A lone tyrosine, with a phenylalanine beside it, stands out on the arginine-rich helical site considered here. The target is a BlaI/MecI/CopY family transcriptional regulator from Bacillota, possibly a single domain of it, and the starting design is a three-helix minibinder of 66 residues.

Target sequence: MPGWKLGQIESQFADIIWDNEPIQSGDLVQLSQEKLSWKKPTTYTVLRKLCQRGLFQNQAGIVTSVISRRDFRALRGQQLLDEYFEGSLVRLIRAITHRRQLSSQEITEIKRLLDKASDNTKKR

Starting design: DNESSKEPTEDQLLATIARILSKMEARGVTSPKGKRALLEQELEEHPNSMAVRAAADVLFFIVEQQ

The two are predicted to dock like this:
């Protein structure tokens, strides 16, 4: 199941939680009003949705994350690689080189990534 | 509140990734910490862009491999 896609507004809301957790839901309502211009029912509706998806939890009015921002970004990045590039880093690199030349530093970094994956060093 | 239905096209995603990579090169950003900081700045400067968010997510994933 593609489970971790957030729309633009949901992403901004999630960032508020990750920046302020643990946070009481009433305080989250106030922050969401200030930063997003959300009304109270909107905040609770979106919070419930994100909790049902397994991203956050609300325990006795205290909101915390189930998955860290860092882990969520990693999962989302892998999902995007799968959706757009068939899960292939090589396809992504090739597509980027069609638009711009890789610098010598970027080539060095790519080699280092391949060496960490136990792949053979890319030949010239 | 509505979930955005507009995802970037592949072309928009690639163009955005290429732009961010060029910014990293122009600023001499080479460390994982510096790259993460630049990606956070991109997200802050473009809070309403699904293309920037998607590009940053891909680049965060790549930086995690370093």
């Amino acid at each position: 199941m593609p489970g971790w896609k957030l729309g633009q507004i949901e992403s901004q809301f999630a960032d508020i939680i990750w920046d302020n957790e643990p946070i009481q839901s009433g305080d989250l309502v106030q922050l969401s009003q200030e930063k997003l211009s959300w009304k109270k029912p909107t905040t609770y509706t979106v919070l419930r949705k994100l909790c049902q998806r397994g991203l956050f939890q609300n325990q006795a009015g205290i909101v915390t994350s189930v998955i860290s921002r860092r882990d969520f970004r990693a999962l989302r990045g892998q999902q995007l690689l799968d959706e757009y590039f068939e899960g292939s880093l090589v396809r992504l690199i090739r597509a980027i080189t069609h638009r711009r030349q890789l610098s010598s530093q970027e080539i060095t970094e790519i080699k280092r990534l391949l060496d960490k994956a136990s792949d053979n060093t890319k030949k010239r | 509140d509505n979930e955005s239905s507009k995802e970037p096209t592949e072309d928009q995603l690639l163009a955005t990734i290429a732009r961010i990579l060029s910014k990293m090169e122009a600023r001499g950003v080479t460390s994982p910490k510096g790259k993460r900081a630049l990606l956070e700045q991109e997200l802050e400067e473009h809070p309403n862009s699904m293309a920037v968010r998607a590009a940053a997510d891909v680049l965060f994933f790549i930086v995690e491999q370093q």

All structures and binding effects below are inferred by computation, and none has been observed in an experiment. Mutations are always in the binder. Each mutant is built on and compared with the current lead, which is initially the starting design.

## Mutant 1

Q: What does S4N/A18D do to binding?

A: Computed binding goes down, and no reliable complex emerges. Binder S4, in the opening loop, only grazes target Q8, while A18 in helix 1 rests against target R100. An aspartate might seem to suit an arginine, but it could be costly in a snug spot. Neither mutation is tested alone.

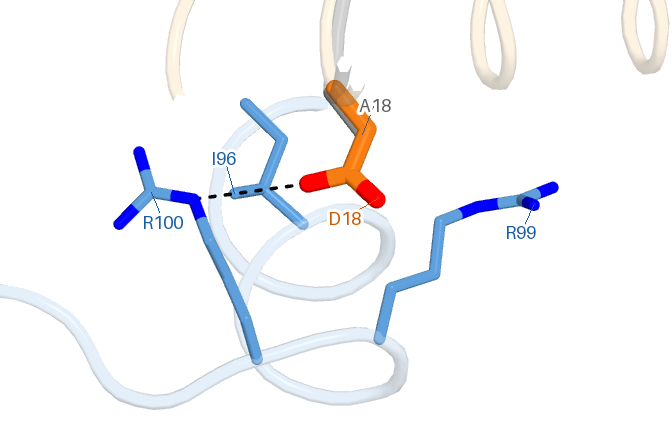
A18D near target I96, R99 and R100, with the old side chain gray, the new one orange and target residues blue. Each close-up shows one of several predicted models, with close polar atoms joined by dashes; only those that persist from model to model count as bonds in the text.

## Mutant 2

Q: How does F60W/Q66A compare with the current lead?

A: Computed binding is about the same. In helix 3, F60 lies against target R73. The larger tryptophan also reaches R70 and A74 and hydrogen-bonds to the R70 backbone, without a net gain. Terminal A66 keeps the bond to target K116, which uses the binder's backbone. The lead is unchanged.

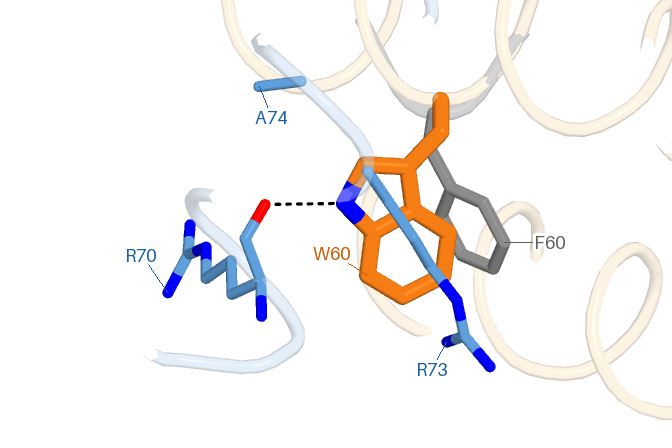
F60W with target R70, R73 and A74.

## Mutant 3

Q: What is the effect of D1E/F61S?

A: It is expected to reduce affinity sharply, and the model cannot place the binder with confidence. Binder D1 has no steady partner, whereas F61 in helix 3 covers target A74, G77 and Q78. Small, polar serine would leave that patch exposed, making it the likelier cause.

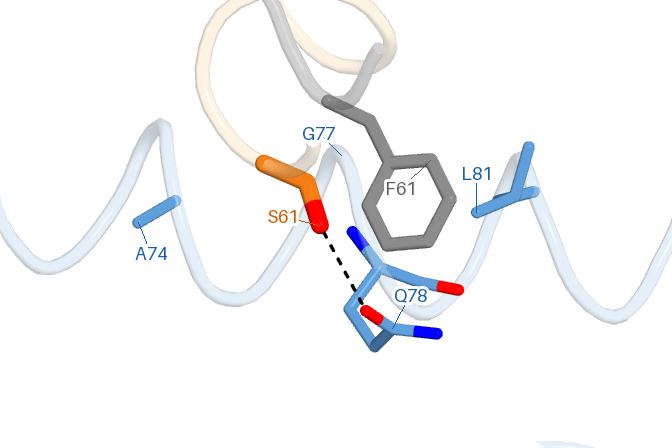
F61S with target A74, G77, Q78 and L81.

## Mutant 4

Q: How does E7Y/S22F/E25T/E40F fare?

A: This mutant is predicted to bind far worse, with no dependable docking. It removes the salt bridges from binder E7 (opening loop) to target K5 and from E40 (helix 2) to target R73. In helix 1, S22 gives up its hydrogen bond to target R100, and E25, beside target S103, is replaced too. The combined loss of polar pairings may be responsible.

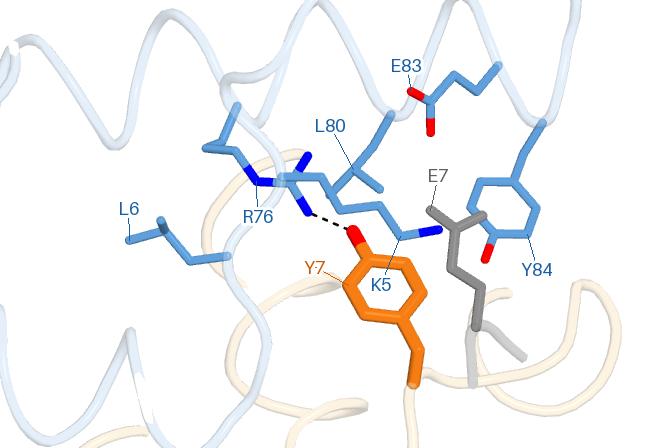
E7Y with target K5, L6, R76, L80, E83 and Y84.

## Mutant 5

Q: What follows from L21I/F60V?

A: Computed binding drops steeply, and the binding mode becomes uncertain. Binder L21 in helix 1 meets target I96, and F60 meets target R73. Both replacements branch next to the backbone, which suits helices less well, and valine lacks the ring's reach. Either could contribute.

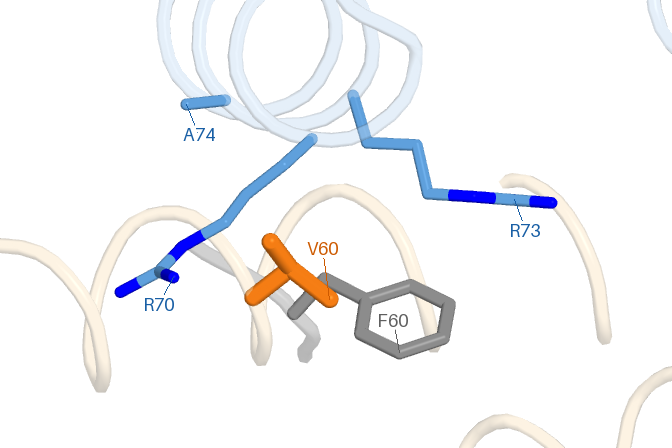
F60V with target R70, R73 and A74.

## Mutant 6

Q: What happens with F60L/I62M?

A: The pair is predicted to be harmful. Binder L60 still touches target R73, while position 62, also in helix 3, trades target L89 for L92. Binder R53 now sits near the like-charged target R73. That repulsion or the missing aromatic ring may explain the decline.

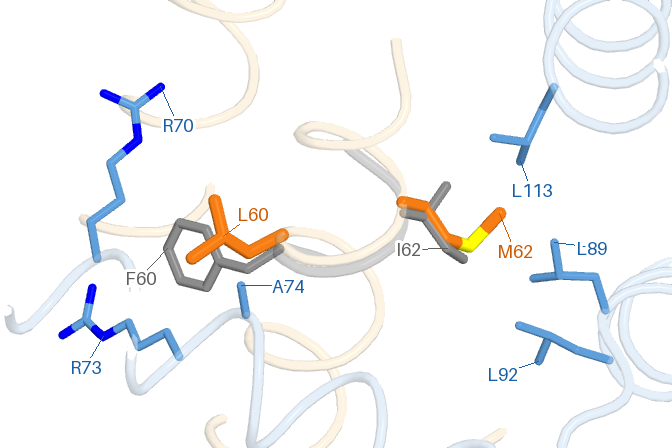
I62M and F60L with target R70, R73, A74, L89, L92 and L113.

## Mutant 7

Q: How does binding respond to E10M/K35E/F61L/Q65G?

A: Computed binding falls a long way, leaving no trustworthy arrangement of the chains. K35E, in helix 2, turns a salt bridge with target E109 into a potential repulsion. The other mutations alter the helix 1 contact with target Y84, the cover over target G77, and a faint contact with target L113 and K116. The charge reversal is a plausible but unproven culprit.

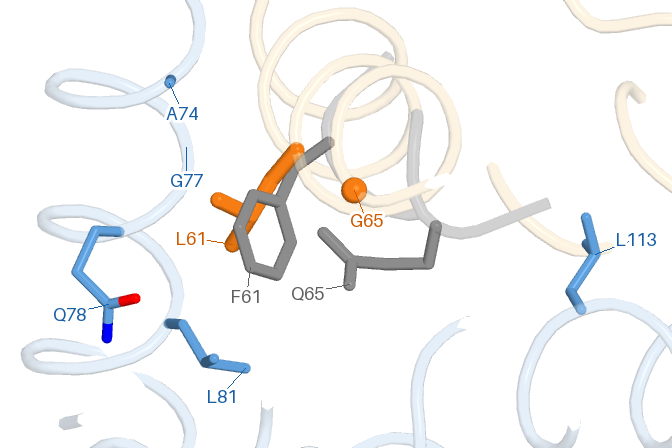
F61L and Q65G with target A74, G77, Q78, L81 and L113.

## Mutant 8

Q: What does L21Y do by itself?

A: It is predicted to be very harmful, and the model finds no convincing fit. Binder L21 normally makes a hydrophobic contact with target I96. Tyrosine is bulkier and has a polar tip. Since isoleucine also appears in a much weaker mutant by prediction, this spot may need leucine's particular shape.

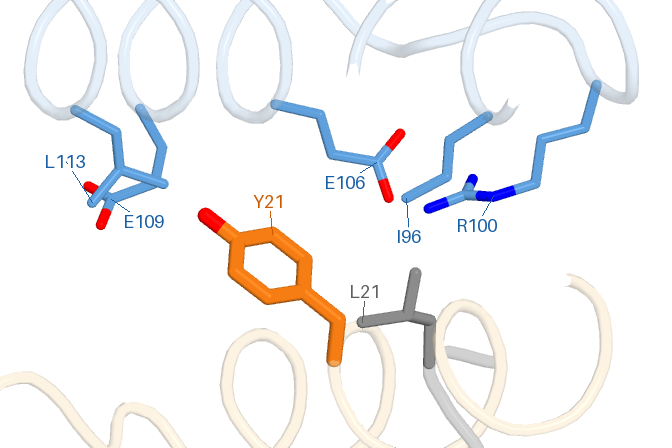
L21Y with target I96, R100, E106, E109 and L113.

## Mutant 9

Q: What is the outcome of E10K/V58I?

A: Computed binding goes up greatly. Binder E10 touches target Y84, but K10 lies along both Y84 and F85 and hydrogen-bonds to the Y84 backbone. In helix 3, I58 keeps valine's contact with target L80 and adds hydrophobic bulk. Binder D57 also gains contact with target L80, and Q65 with target L113. Either mutation may drive the gain, and both enter the current lead.

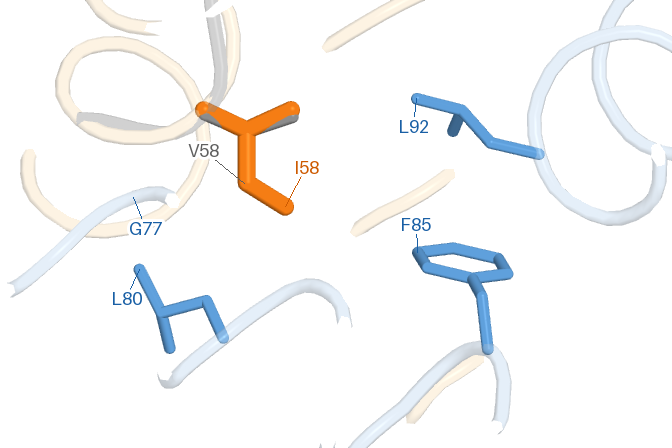
V58I with target G77, L80, F85 and L92.

## Mutant 10

Q: What about I58D?

A: The mutant is predicted to bind much worse and has no well-defined complex. Binder I58 sits against target L80 in a nonpolar patch. Aspartate would probably have to shed water there without finding a partner for its charge.

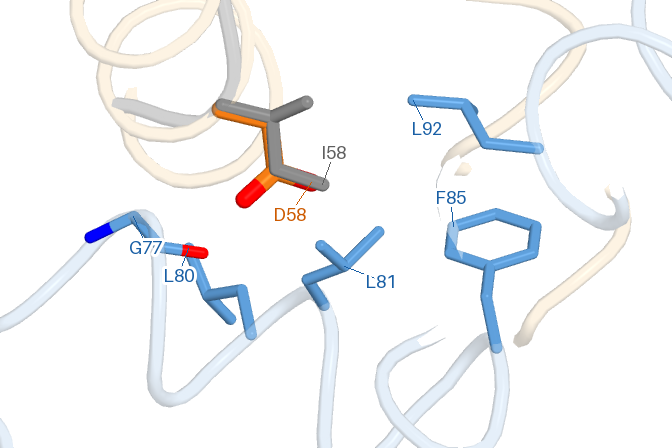
I58D, laid onto the earlier design's pose, with target G77, L80, L81, F85 and L92.

## Mutant 11

Q: What comes of E40D/Q65L?

A: The pair is predicted to be harmless, though no help. Binder D40 preserves the salt bridge to target R73, so the shorter acid appears sufficient. Near the end of helix 3, Q65 touches target L113 and bonds through its backbone to target K116, whereas L65 only brushes these and L89. Neither mutation is kept.

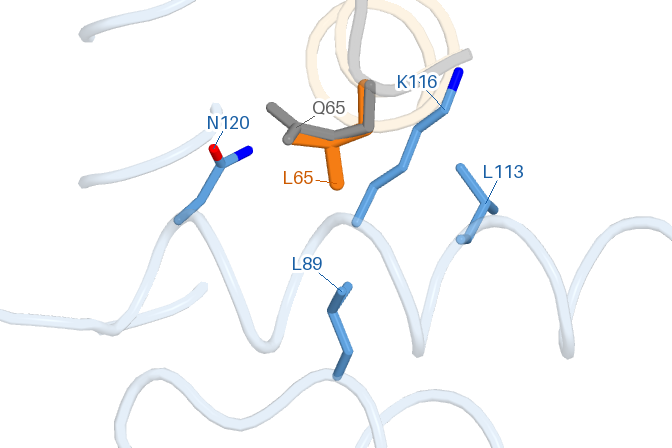
Q65L with target L89, L113, K116 and N120.

## Mutant 12

Q: Where does E7L/A18I/E40I/Q65E leave binding?

A: A large reduction in affinity is expected. The salt bridges to target K5 and R73 vanish, and binder E65 keeps the K116 bond but loses target L113. I18 spreads across target I96, R99 and R100, while binder I17 and L21 lose their hold on I96. The larger residue may wedge helix 1 away, although the lost charge pairs could matter as much.

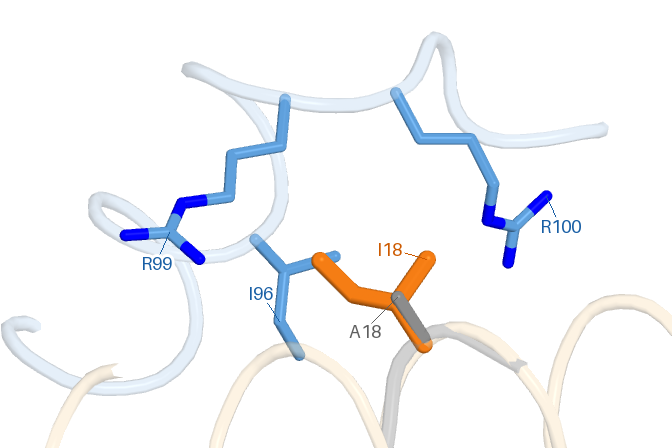
A18I with target I96, R99 and R100.

## Mutant 13

Q: What is the result of K10P?

A: Computed binding goes down sharply. Proline still touches target Y84 but loses both F85 and the hydrogen bond to the Y84 backbone. The salt bridge from binder D57 to target R76 also disappears. Proline has neither lysine's reach nor its amine, and it may distort the start of helix 1.

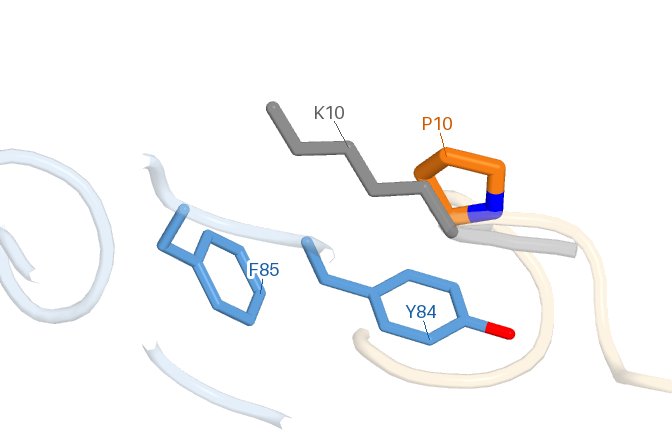
K10P with target Y84 and F85.

## Mutant 14

Q: What does Q65L do on its own?

A: Computed binding holds roughly steady. Leucine keeps glutamine's contact with target L113 but lacks the backbone bond to K116. That bond seems dispensable, or is offset by the more hydrophobic side chain. The lead retains Q65.

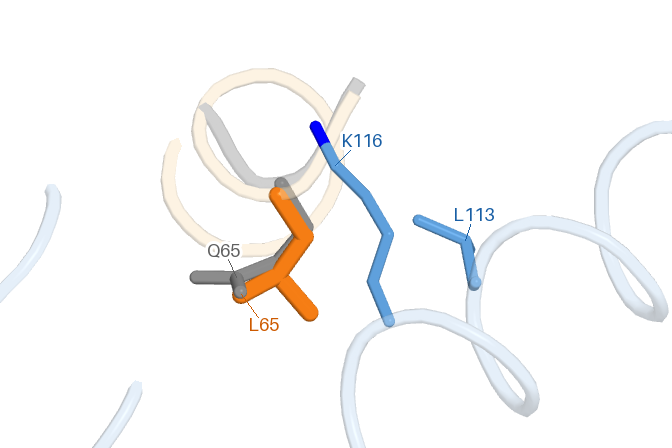
Q65L with target L113 and K116.

## Mutant 15

Q: How does D11E/L14V/D57N/F61M perform?

A: It is expected to enhance affinity. In helix 1, E11 keeps the salt bridge to target R99, V14 keeps leucine's contacts with target F85, A95 and R99, and A15 newly meets R99. In helix 3, N57 still touches target R76 but gives up the salt bridge and the L80 contact. M61 retains target G77 and Q78 and exchanges A74 for L81. Flexible methionine reaching a hydrophobic partner could help, but no mutation is isolated. All four join the current lead.

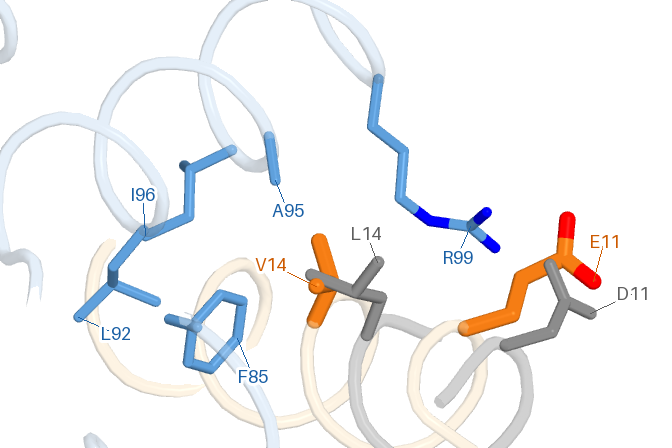
L14V and D11E with target F85, L92, A95, I96 and R99.

## Mutant 16

Q: What does E11S/L13K/R53E/M61H bring?

A: It is predicted to be highly harmful, and the binder's placement becomes unreliable. Binder E11 can no longer form its salt bridge with target R99, and R53E in helix 3 puts an acid opposite its former partner, target D15. L13K brings charge to the contact with target Y84 and F85, and M61H brings polarity near target L81. Any of these could hurt.

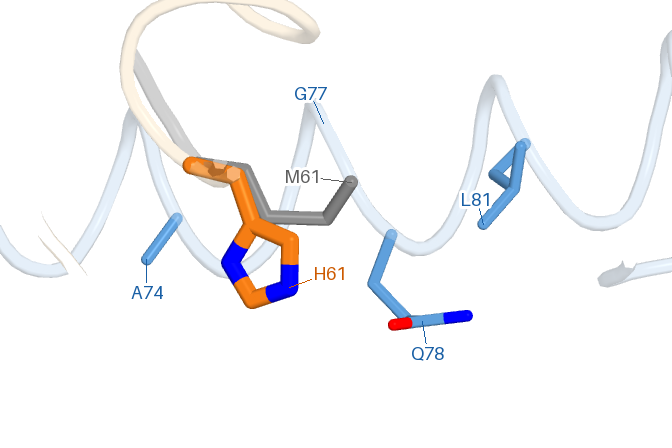
M61H, laid onto the earlier design's pose, with target A74, G77, Q78 and L81.

## Mutant 17

Q: What is predicted for L13F/N57W/I58T/M61T?

A: Computed binding goes far down. Binder F13 keeps target Y84 and F85, and W57 adds target F72 and L80 to its R76 contact. However, T58 only skims target L80, and T61 touches G77 but loses Q78 and L81. The short, polar threonines probably strip away hydrophobic packing that the new rings cannot replace.

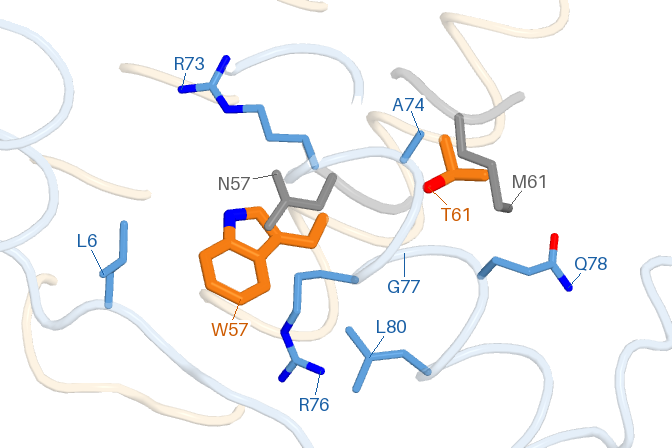
N57W and M61T with target L6, R73, A74, R76, G77, Q78 and L80.

## Mutant 18

Q: What difference does N48R make?

A: This mutant is predicted to bind better. In the loop before helix 3, binder N48 touches target Q8 and hydrogen-bonds to Q8 and Q12. Arginine keeps only the packing against Q8, so the contacts do not explain the gain. N48R is carried into the current lead.

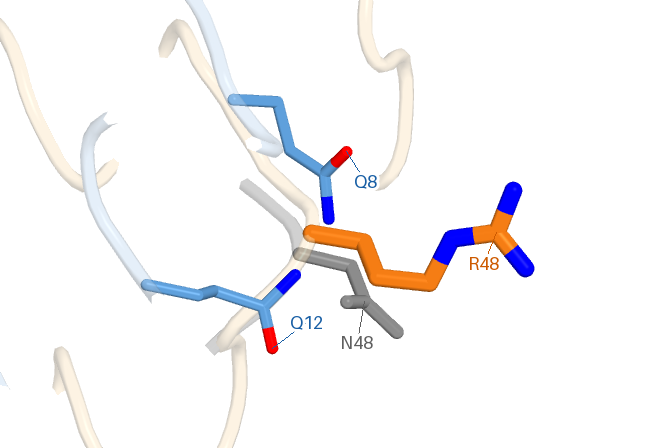
N48R with target Q8 and Q12.

## Mutant 19

Q: How does R48L turn out?

A: Affinity is expected to stay much the same. Leucine rests against target Q8 just as arginine does. This suggests that a side chain's nonpolar carbons matter more here than positive charge. The lead keeps R48.

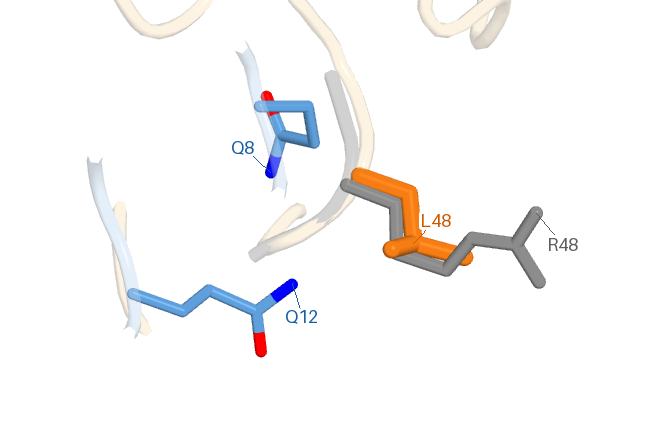
R48L with target Q8 and Q12.

## What the target wants

The best design combines E10K/V58I, D11E/L14V/D57N/F61M and N48R. It has a confidently modelled interface and is predicted to bind far better than the start.

Final design: DNESSKEPTKEQLVATIARILSKMEARGVTSPKGKRALLEQELEEHPRSMAVRAAANILFMIVEQQ

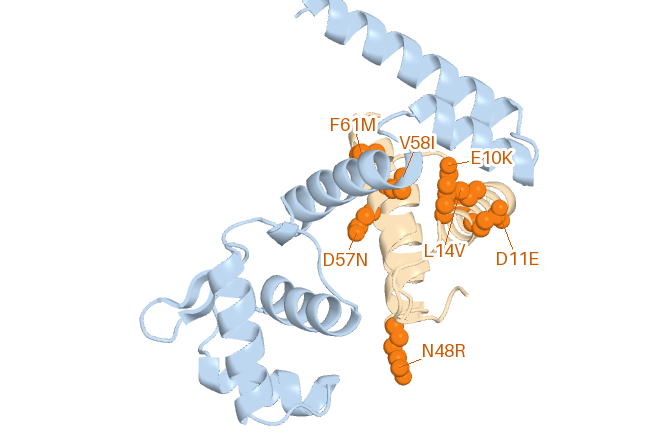
The final complex, with the target pale blue, the binder pale orange and side chains that differ from the start as orange spheres.

The predictions favor a hydrophobic center built from binder helices 1 and 3. Helix 1 offers L13 and V14 to the target's Y84, F85 and A95 patch, and I17 and L21 to target I96. Lysine at binder position 10 spans the aromatic pair and bonds to its backbone, while position 18 seems best left small. Helix 3 offers I58 to target L80, M61 to target G77, Q78 and L81, and an aromatic residue at 60 to target R73.

Around this center, the predictions favor keeping binder acids at 7, 11 and 40 opposite target K5, R99 and R73, and binder bases at 35 and 53 opposite target E109 and D15, though this evidence comes from combined mutations. At binder position 48, arginine does better than asparagine and leucine matches arginine. Position 65 accepts glutamine or leucine.

The clearest things to avoid, each predicted to be very harmful alone, are aspartate at binder position 58, tyrosine at 21 and proline at 10. Combined mutants also argue against small polar residues at 61 and against reversing the charge of a salt bridge.